Editing a nanobody against a DUF5615 protein

A phenylalanine on a helix, with small and hydrophobic residues around it and charged loops nearby, is the landmark of this binding site. The target is a DUF5615 domain-containing protein from Bacteroidota, possibly just one domain of it, and the binder is a nanobody. All structures and binding effects described here are computed, and none is measured.

Target sequence: MKILLDENLPKQLKIDFGTDYYVKTVRDMDWLGKKNGELLGLIVFNGFDYFITIDKNLRHQQNLDRIELKIFLLLAVNNRRESLQVLVDKIKNKIKEGNLQKINEIS

Starting nanobody: QVQLVESGGGLVQAGGSLRLSCAASGITVRNYVMAWYRQDPGKQRALVARIARGDYTRYDDSVKGRFTISRDNAKNTVHLQMNSLKPEDTAVYYCNALDGVTFRSYWGQGTQVTVSS

Here is the predicted structure of the unmutated complex.
Amino acid sequence: MKILLDENLPKQLKIDFGTDYYVKTVRDMDWLGKKNGELLGLIVFNGFDYFITIDKNLRHQQNLDRIELKIFLLLAVNNRRESLQVLVDKIKNKIKEGNLQKINEIS
Amino acid sequence: QVQLVESGGGLVQAGGSLRLSCAASGITVRNYVMAWYRQDPGKQRALVARIARGDYTRYDDSVKGRFTISRDNAKNTVHLQMNSLKPEDTAVYYCNALDGVTFRSYWGQGTQVTVSS
């Protein structure tokens, strides 16, 4: 399973996912500064299954219904790893459960 | 004009195999996200398998280990190898191409797969 972490997330979250997931960041892919529509196209074209972000505005992107991408929107008090790493286990459990929505809020 | 033409469907006994083919024209399959969907009677189309850049694949859980999507860039075709077929796999199978820039999808006409018990 391929996971993309949005640019504002700490890259150390890759460790928290473990070795069972292929995890890259927007920085790893050299996609910094891409507009949301362009970024979505790159995500899908490069075979990512999941996109993890804190950007609440992404839910308003109208092209989401045209693609097979599941998004996890993290709802945390800040962007620090300590606050976000507890949510990684919730993401893994949601993936194992299946029946994901297009956008899945994790808090 | 983009055309996707599916072939290889038919009637097969449970436990048998089929190989679906999708011939593309008007696009280069290498530059698109290619997929197979199926439509069960009375339901919406559902993703079966997807192949993206670098040959990264994804499968619906119900077909993992039994179905294999592949792409032949030289022949501009996409295939779905279906093994260990079950009656639940009975559906119309559609080839799909997704443009990652415009998000436009192109669809074939579909090919019927019927798996008898």
């Amino acid at each position: 399973m391929k996971i993309l972490l949005d640019e504002n997330l700490p890259k150390q979250l890759k460790i928290d996912f473990g070795t069972d997931y292929y995890v890259k960041t927007v920085r790893d892919m050299d996609w910094l500064g891409k507009k949301n529509g362009e970024l979505l196209g790159l995500i899908v074209f490069n075979g990512f299954d999941y996109f993890i972000t804190i950007d609440k505005n992404l839910r308003h992107q109208q092209n989401l219904d045209r693609i097979e991408l599941k998004i996890f929107l993290l709802l945390a008090v800040n962007n620090r790893r300590e606050s976000l790493q507890v949510l990684v286990d919730k993401i893994k459990n949601k993936i194992k459960e299946g029946n994901l929505q297009k956008i899945n809020e994790i808090s | 004009q983009v055309q996707l033409v599916e072939s290889g469907g038919g009637l097969v006994q449970a436990g048998g195999s089929l190989r679906l083919s999708c011939a593309a024209s008007g696009i280069t399959v290498r530059n698109y996200v290619m997929a197979w969907y199926r439509q069960d009677p009375g339901k919406q189309r559902a993703l079966v398998a997807r192949i993206a850049r670098g040959d990264y694949t994804r499968y619906d859980d119900s077909v993992k280990g039994r179905f294999t999507i592949s792409r032949d860039n030289a022949k501009n075709t996409v295939h779905l190898q279906m093994n260990s077929l079950k009656p639940e796999d009975t559906a119309v199978y559609y080839c799909n191409a997704l443009d990652g820039v415009t998000f436009r999808s192109y669809w074939g006409q579909g090919t019927q797969v019927t798996v008898s018990s």

Numbering runs sequentially along each chain and follows no antibody scheme. The landmark is target F45. At the start, binder V33 and R53 lie against it, while binder L98 and F103 meet a neighboring patch around target I67. Binder R50 and R58 pair with target D49, and the framework residues Y37 and L47 reach target E68. Each round makes one edit to the running best, which begins as this design.

Q: In round 1, would R30D, in CDR1, likely compromise the binder's hold on the target?

A: Unlikely; the predicted hold stays about the same. Arginine and aspartate alike only graze target F45. Tolerance of a charge reversal suggests that this position sits at the fringe of the interface. The edit is not kept.

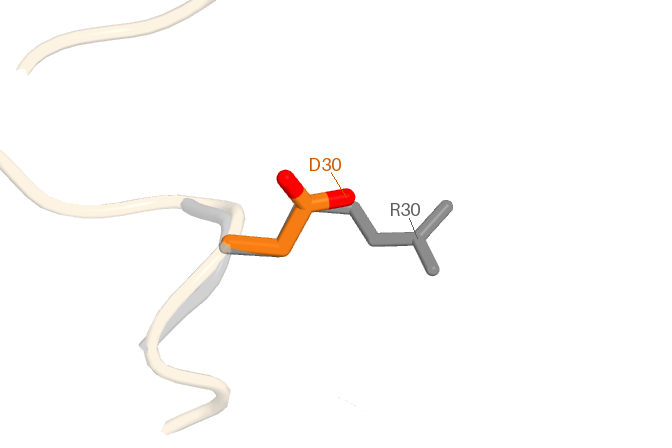
R30D has no target residue close enough to draw; in the close-ups, the old side chain is gray, the new one orange and target residues blue. Only one of the repeated predictions is pictured each time, with dashes for its possible hydrogen bonds; the text counts only contacts that most of the models share.

Q: Does round 2's F103Q, in CDR3, make the modelled binder stickier?

A: No, it is predicted to be far less sticky. The phenylalanine lies across target G37, L40, G41, N63, R66 and I67, whereas the glutamine variant has no reliable docked structure. Glycines leave open space on a helix face, which a flat hydrophobic ring probably covers better than a flexible polar amide can. F103 stays.

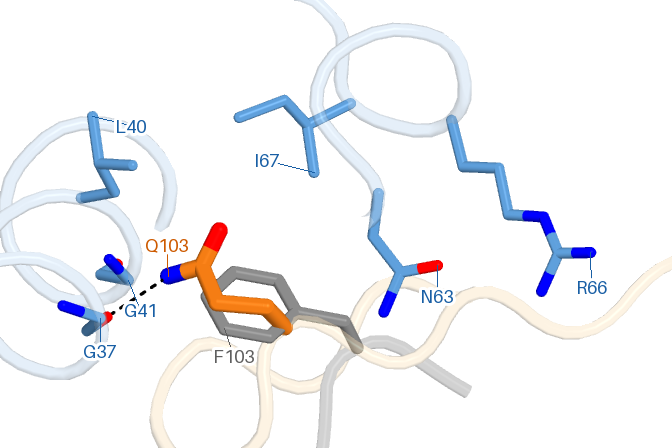
F103Q is shown with target G37, L40, G41, N63, R66 and I67.

Q: True or false: compared with the running best, round 3's Y56E, in CDR2, changes predicted binding very little.

A: False; computed binding deteriorates sharply. The tyrosine rests against target K2, and with glutamate the binder cannot be placed with confidence. An acid might seem a natural partner for lysine, but it gives up the ring's broad surface and may be repelled by nearby target D49. Y56 stays.

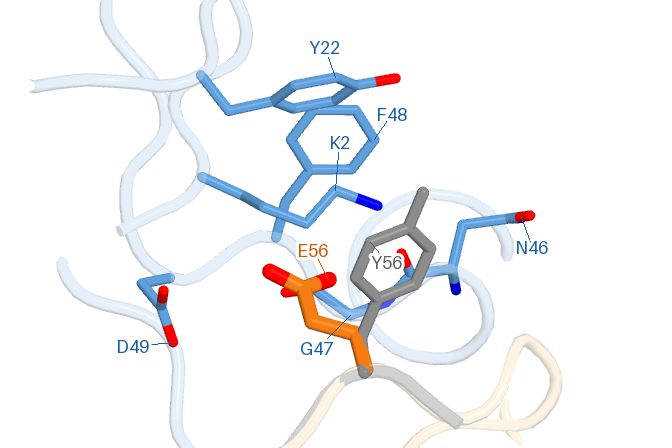
Y56E, laid onto the earlier design's pose, is shown with target K2, Y22 and N46 through D49.

Q: What's the binding verdict on round 4's V33L, in CDR1?

A: Unfavorable: weaker predicted binding. Valine nestles against target V44 and F45, while the leucine variant's position on the target is uncertain. Both side chains are hydrophobic, so leucine's extra length and different branching are the likely trouble. The edit is dropped.

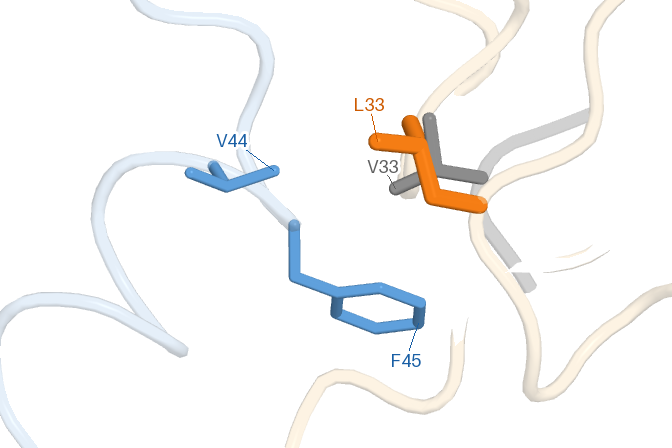
V33L is shown with target V44 and F45.

Q: I'm deciding whether to order round 5's G100M variant, edited in CDR3. Is it expected to bind better or worse than the running best?

A: Worse; predicted binding drops. The glycine just brushes target G41, and methionine yields no dependable model of the complex. The loop may pass too close to the helix to fit such a long side chain. The edit is left behind.

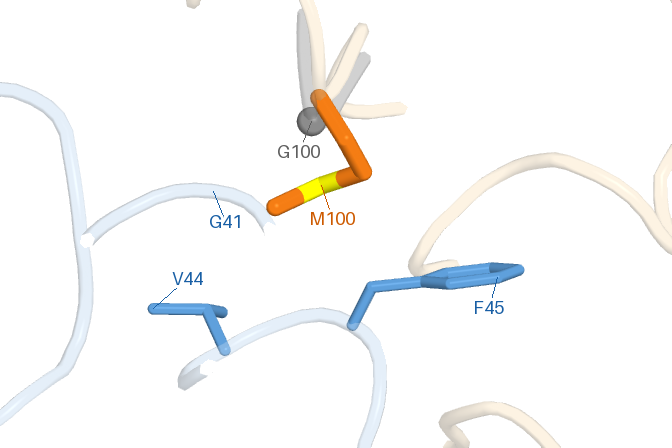
G100M is shown with target G41, V44 and F45.

Q: Would round 6's Y32F, in CDR1, likely loosen the binder's grip?

A: Unlikely; the grip is predicted to stay much the same. Either ring makes only glancing contact with target F45, so the hydroxyl seems dispensable. Elsewhere, binder R53 loses its hydrogen bond to target N46 at no evident cost. The starting design remains the running best.

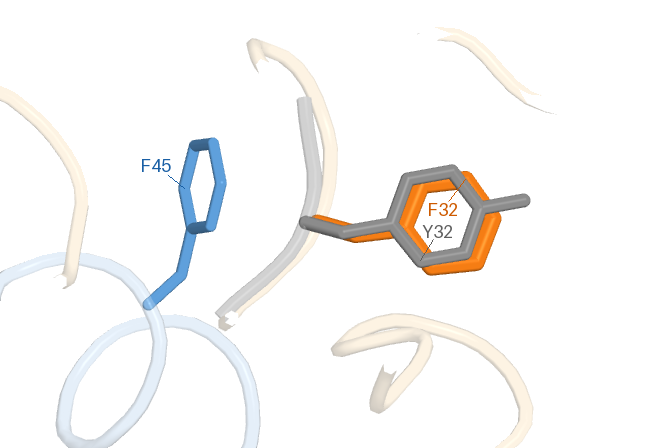
Y32F is shown with target F45.

Q: Does round 7's L98F, in CDR3, make the modelled binder stickier?

A: Yes, it is predicted to be stickier. Leucine touches target I67, while phenylalanine spans both I67 and V44, and binder V101 now meets target F45. Fuller coverage of this hydrophobic surface apparently outweighs losing the contact of binder L47 with target E68 and the bond from binder R53 to target N46. L98F joins the running best.

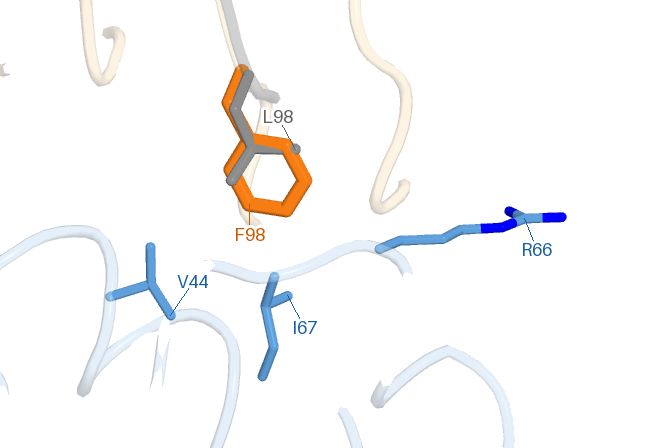
L98F is shown with target V44, R66 and I67.

Q: True or false: round 8's A52I, in CDR2, changes predicted binding very little.

A: False; computed binding deteriorates greatly. Alanine lightly touches target V44, F45, N46 and G47, where the helix gives way to a loop. With isoleucine, no trustworthy arrangement emerges. Those light contacts probably mark a tight space that a bulkier residue would force open. A52 stays.

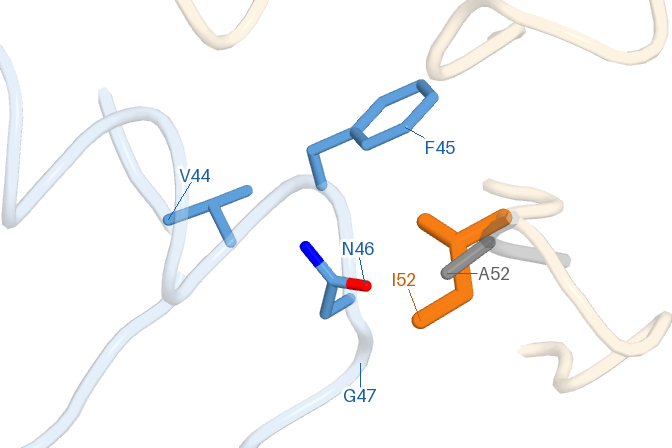
A52I is shown with target V44, F45, N46 and G47.

Q: What's the binding verdict on round 9's R53M, in CDR2?

A: Unfavorable: binding is predicted to weaken. Methionine, like arginine, leans on target F45 and keeps the hydrogen bond between their backbones. Binder V101 loses touch with F45, but the contacts offer no clear explanation for the decline. The edit is not kept.

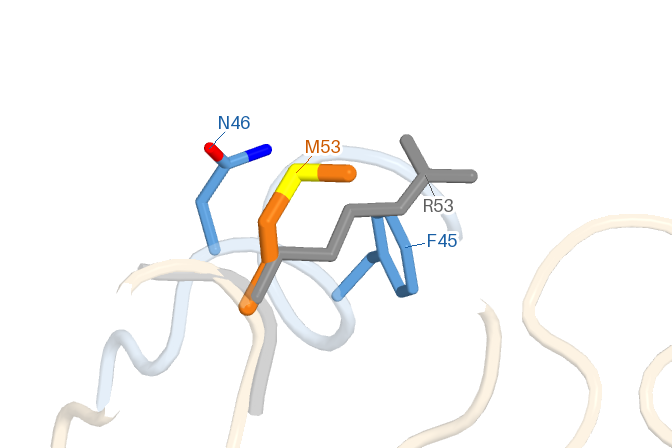
R53M is shown with target F45 and N46.

Q: I'm considering round 10's T102S variant, edited in CDR3. Should I expect it to bind better or worse than the running best?

A: Neither; predicted binding is about the same. Threonine and serine both only skim target R66, so the missing methyl group probably contributes little. The running best keeps T102.

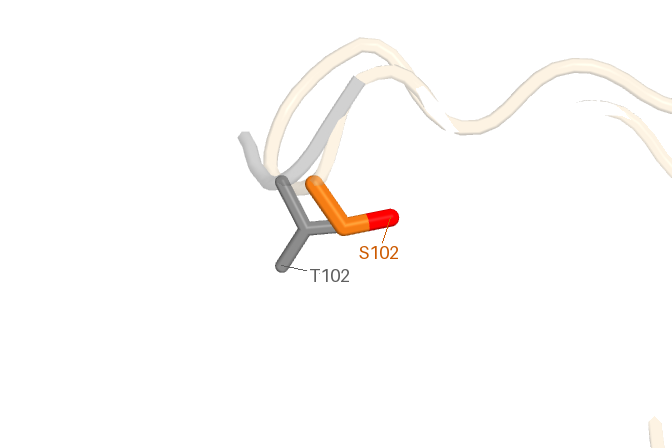
T102S is shown with no target residue close enough to draw.

Q: Would round 11's R50T, in CDR2, likely compromise the binder's hold?

A: Yes, the prediction is a severely compromised hold. Arginine forms a salt bridge with target D49 and a hydrogen bond to the backbone of target E68. The threonine variant finds no convincing placement, plausibly because a short, neutral side chain supplies neither the reach nor the charge. R50 stays.

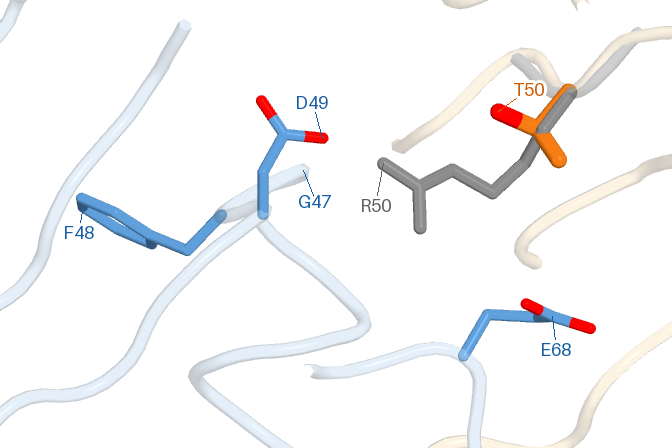
R50T, laid onto the earlier design's pose, is shown with target G47, F48, D49 and E68.

Q: Does round 12's V33T, in CDR1, make the modelled binder stickier?

A: No, it is predicted to be much less sticky. Valine's contact with target V44 and F45 gives way to an uncertain complex. Threonine has nearly the same shape but swaps a methyl for a hydroxyl, which is probably costly to bury against these nonpolar residues. The edit is dropped.

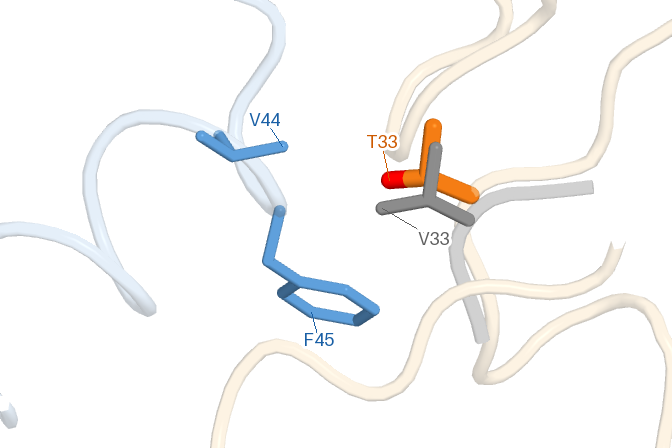
V33T is shown with target V44 and F45.

Q: True or false: round 13's R53H, in CDR2, changes predicted binding very little.

A: False; computed binding improves. Histidine keeps both the backbone hydrogen bond and the contact with target F45. Binder V101 loses its contact with F45, just as with methionine, so that loss cannot explain the opposite outcomes. Perhaps the flat groups of arginine and histidine suit the phenyl ring, the compact histidine best, but the contacts do not settle this. R53H is carried forward.

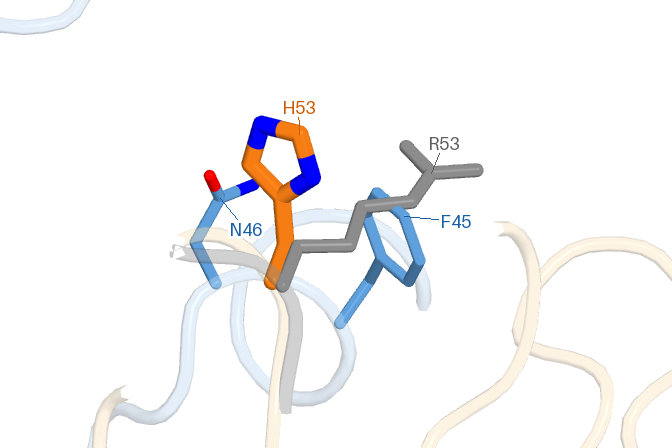
R53H is shown with target F45 and N46.

Q: What's the binding verdict on round 14's S105H, in CDR3?

A: Favorable: stronger predicted binding. Serine has no lasting contact with the target, whereas histidine reaches target R66, rests against it and hydrogen-bonds to its backbone. Binder L47 also regains contact with target E68. The larger polar side chain seems to extend the interface at its edge. S105H joins the running best.

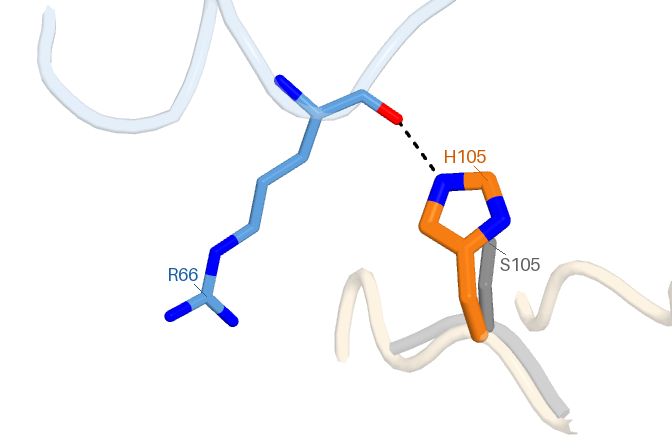
S105H is shown with target R66.

Q: Round 15 applies V33L to the current running best. If I order this variant, is it expected to bind better or worse?

A: Worse; predicted binding drops again. Where valine sits snugly against target V44 and F45, leucine only grazes them. Binder Y37 loses its hydrogen bond to target E68, binder L47 slips off E68, and binder R50 loses a bond it has by now formed to the backbone of target G47. A misfit here appears to disturb the wider interface. V33 stays.

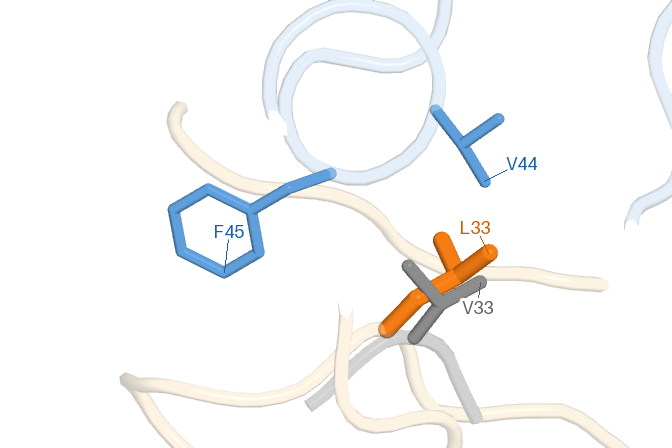
V33L is shown with target V44 and F45.

Q: Would round 16's A52L, in CDR2, likely loosen the binder's grip?

A: Yes, the predicted grip is far weaker. Alanine's light contact with target V44 through G47 is replaced by no credible docking at all. Leucine and isoleucine branch differently yet fare alike, which points to size as the problem. The edit is dropped.

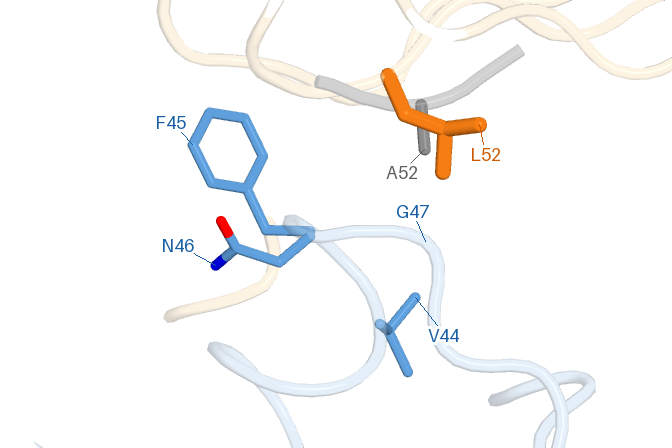
A52L is shown with target V44, F45, N46 and G47.

Q: Does round 17's G100A, in CDR3, make the modelled binder stickier?

A: Yes, the prediction is a stickier binder. Glycine hardly reaches target G41, while alanine settles against both G41 and F45. A methyl group probably fills a gap too small for methionine, and it may also steady the loop. G100A is carried forward.

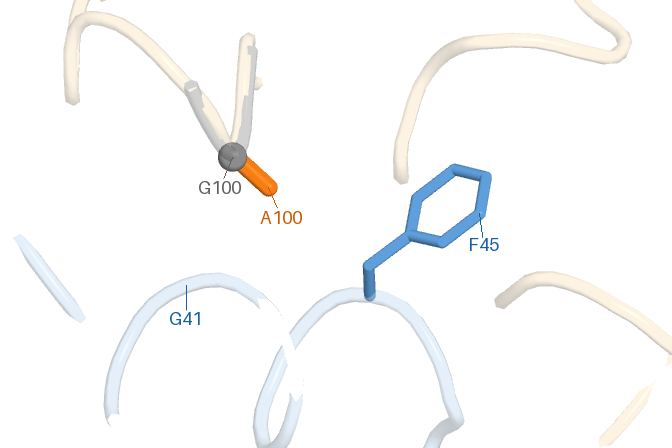
G100A is shown with target G41 and F45.

Q: True or false: round 18's F103I, in CDR3, changes predicted binding very little.

A: False; computed binding deteriorates. Phenylalanine covers target L40, G41, N63 and I67. Isoleucine keeps only I67 of these, though it adds a hydrogen bond involving backbone with target R66. Binder R50 shifts from target G47 to the backbone of target E68, and binder Y37 loses its bond to E68. Together with the glutamine result, this suggests that the ring's breadth matters as well as its hydrophobicity. F103 stays.

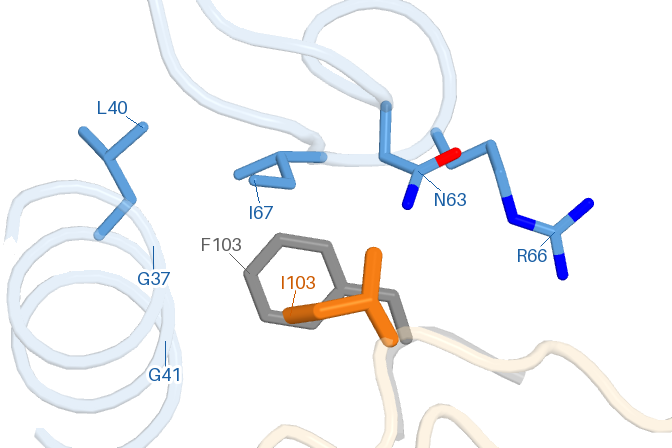
F103I is shown with target G37, L40, G41, N63, R66 and I67.

The best design overall is the one from round 17, carrying R53H, L98F, G100A and S105H. It is predicted to bind far better than the starting design, and its interface is modelled with confidence.

Final nanobody: QVQLVESGGGLVQAGGSLRLSCAASGITVRNYVMAWYRQDPGKQRALVARIAHGDYTRYDDSVKGRFTISRDNAKNTVHLQMNSLKPEDTAVYYCNAFDAVTFRHYWGQGTQVTVSS

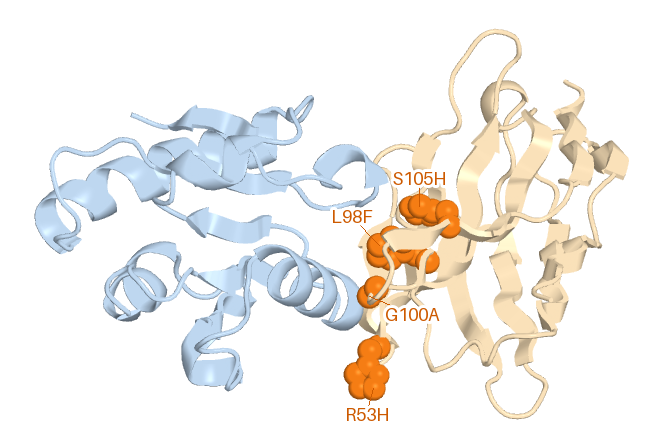
The final complex is shown with the target in pale blue, the binder in pale orange and the side chains that differ from the start as orange spheres.

Q: What does this target want from a binder?

A: The predictions favor closely fitted hydrophobic cover over target L40, G41, V44, F45 and I67. That means aromatic rings at binder 98 and 103, valine at 33, and alanine at 52 and 100. At binder 53, beside target F45, histidine fares best among the residues tried.

Around that core, the predictions favor arginine at binder 50 to pair with target D49, tyrosine at 56 against target K2, and histidine at 105 to reach the backbone of target R66. Binder R58 also pairs with D49, and binder Y37 and L47 meet target E68, though no round edits these positions.

The changes to avoid, according to the predictions, are bulk at binder 52, a long side chain at 100, a longer or polar replacement at 33, methionine at 53, and loss of the charge at 50 or of the rings at 56 and 103. The edits tried at binder 30, 32 and 102 make little predicted difference.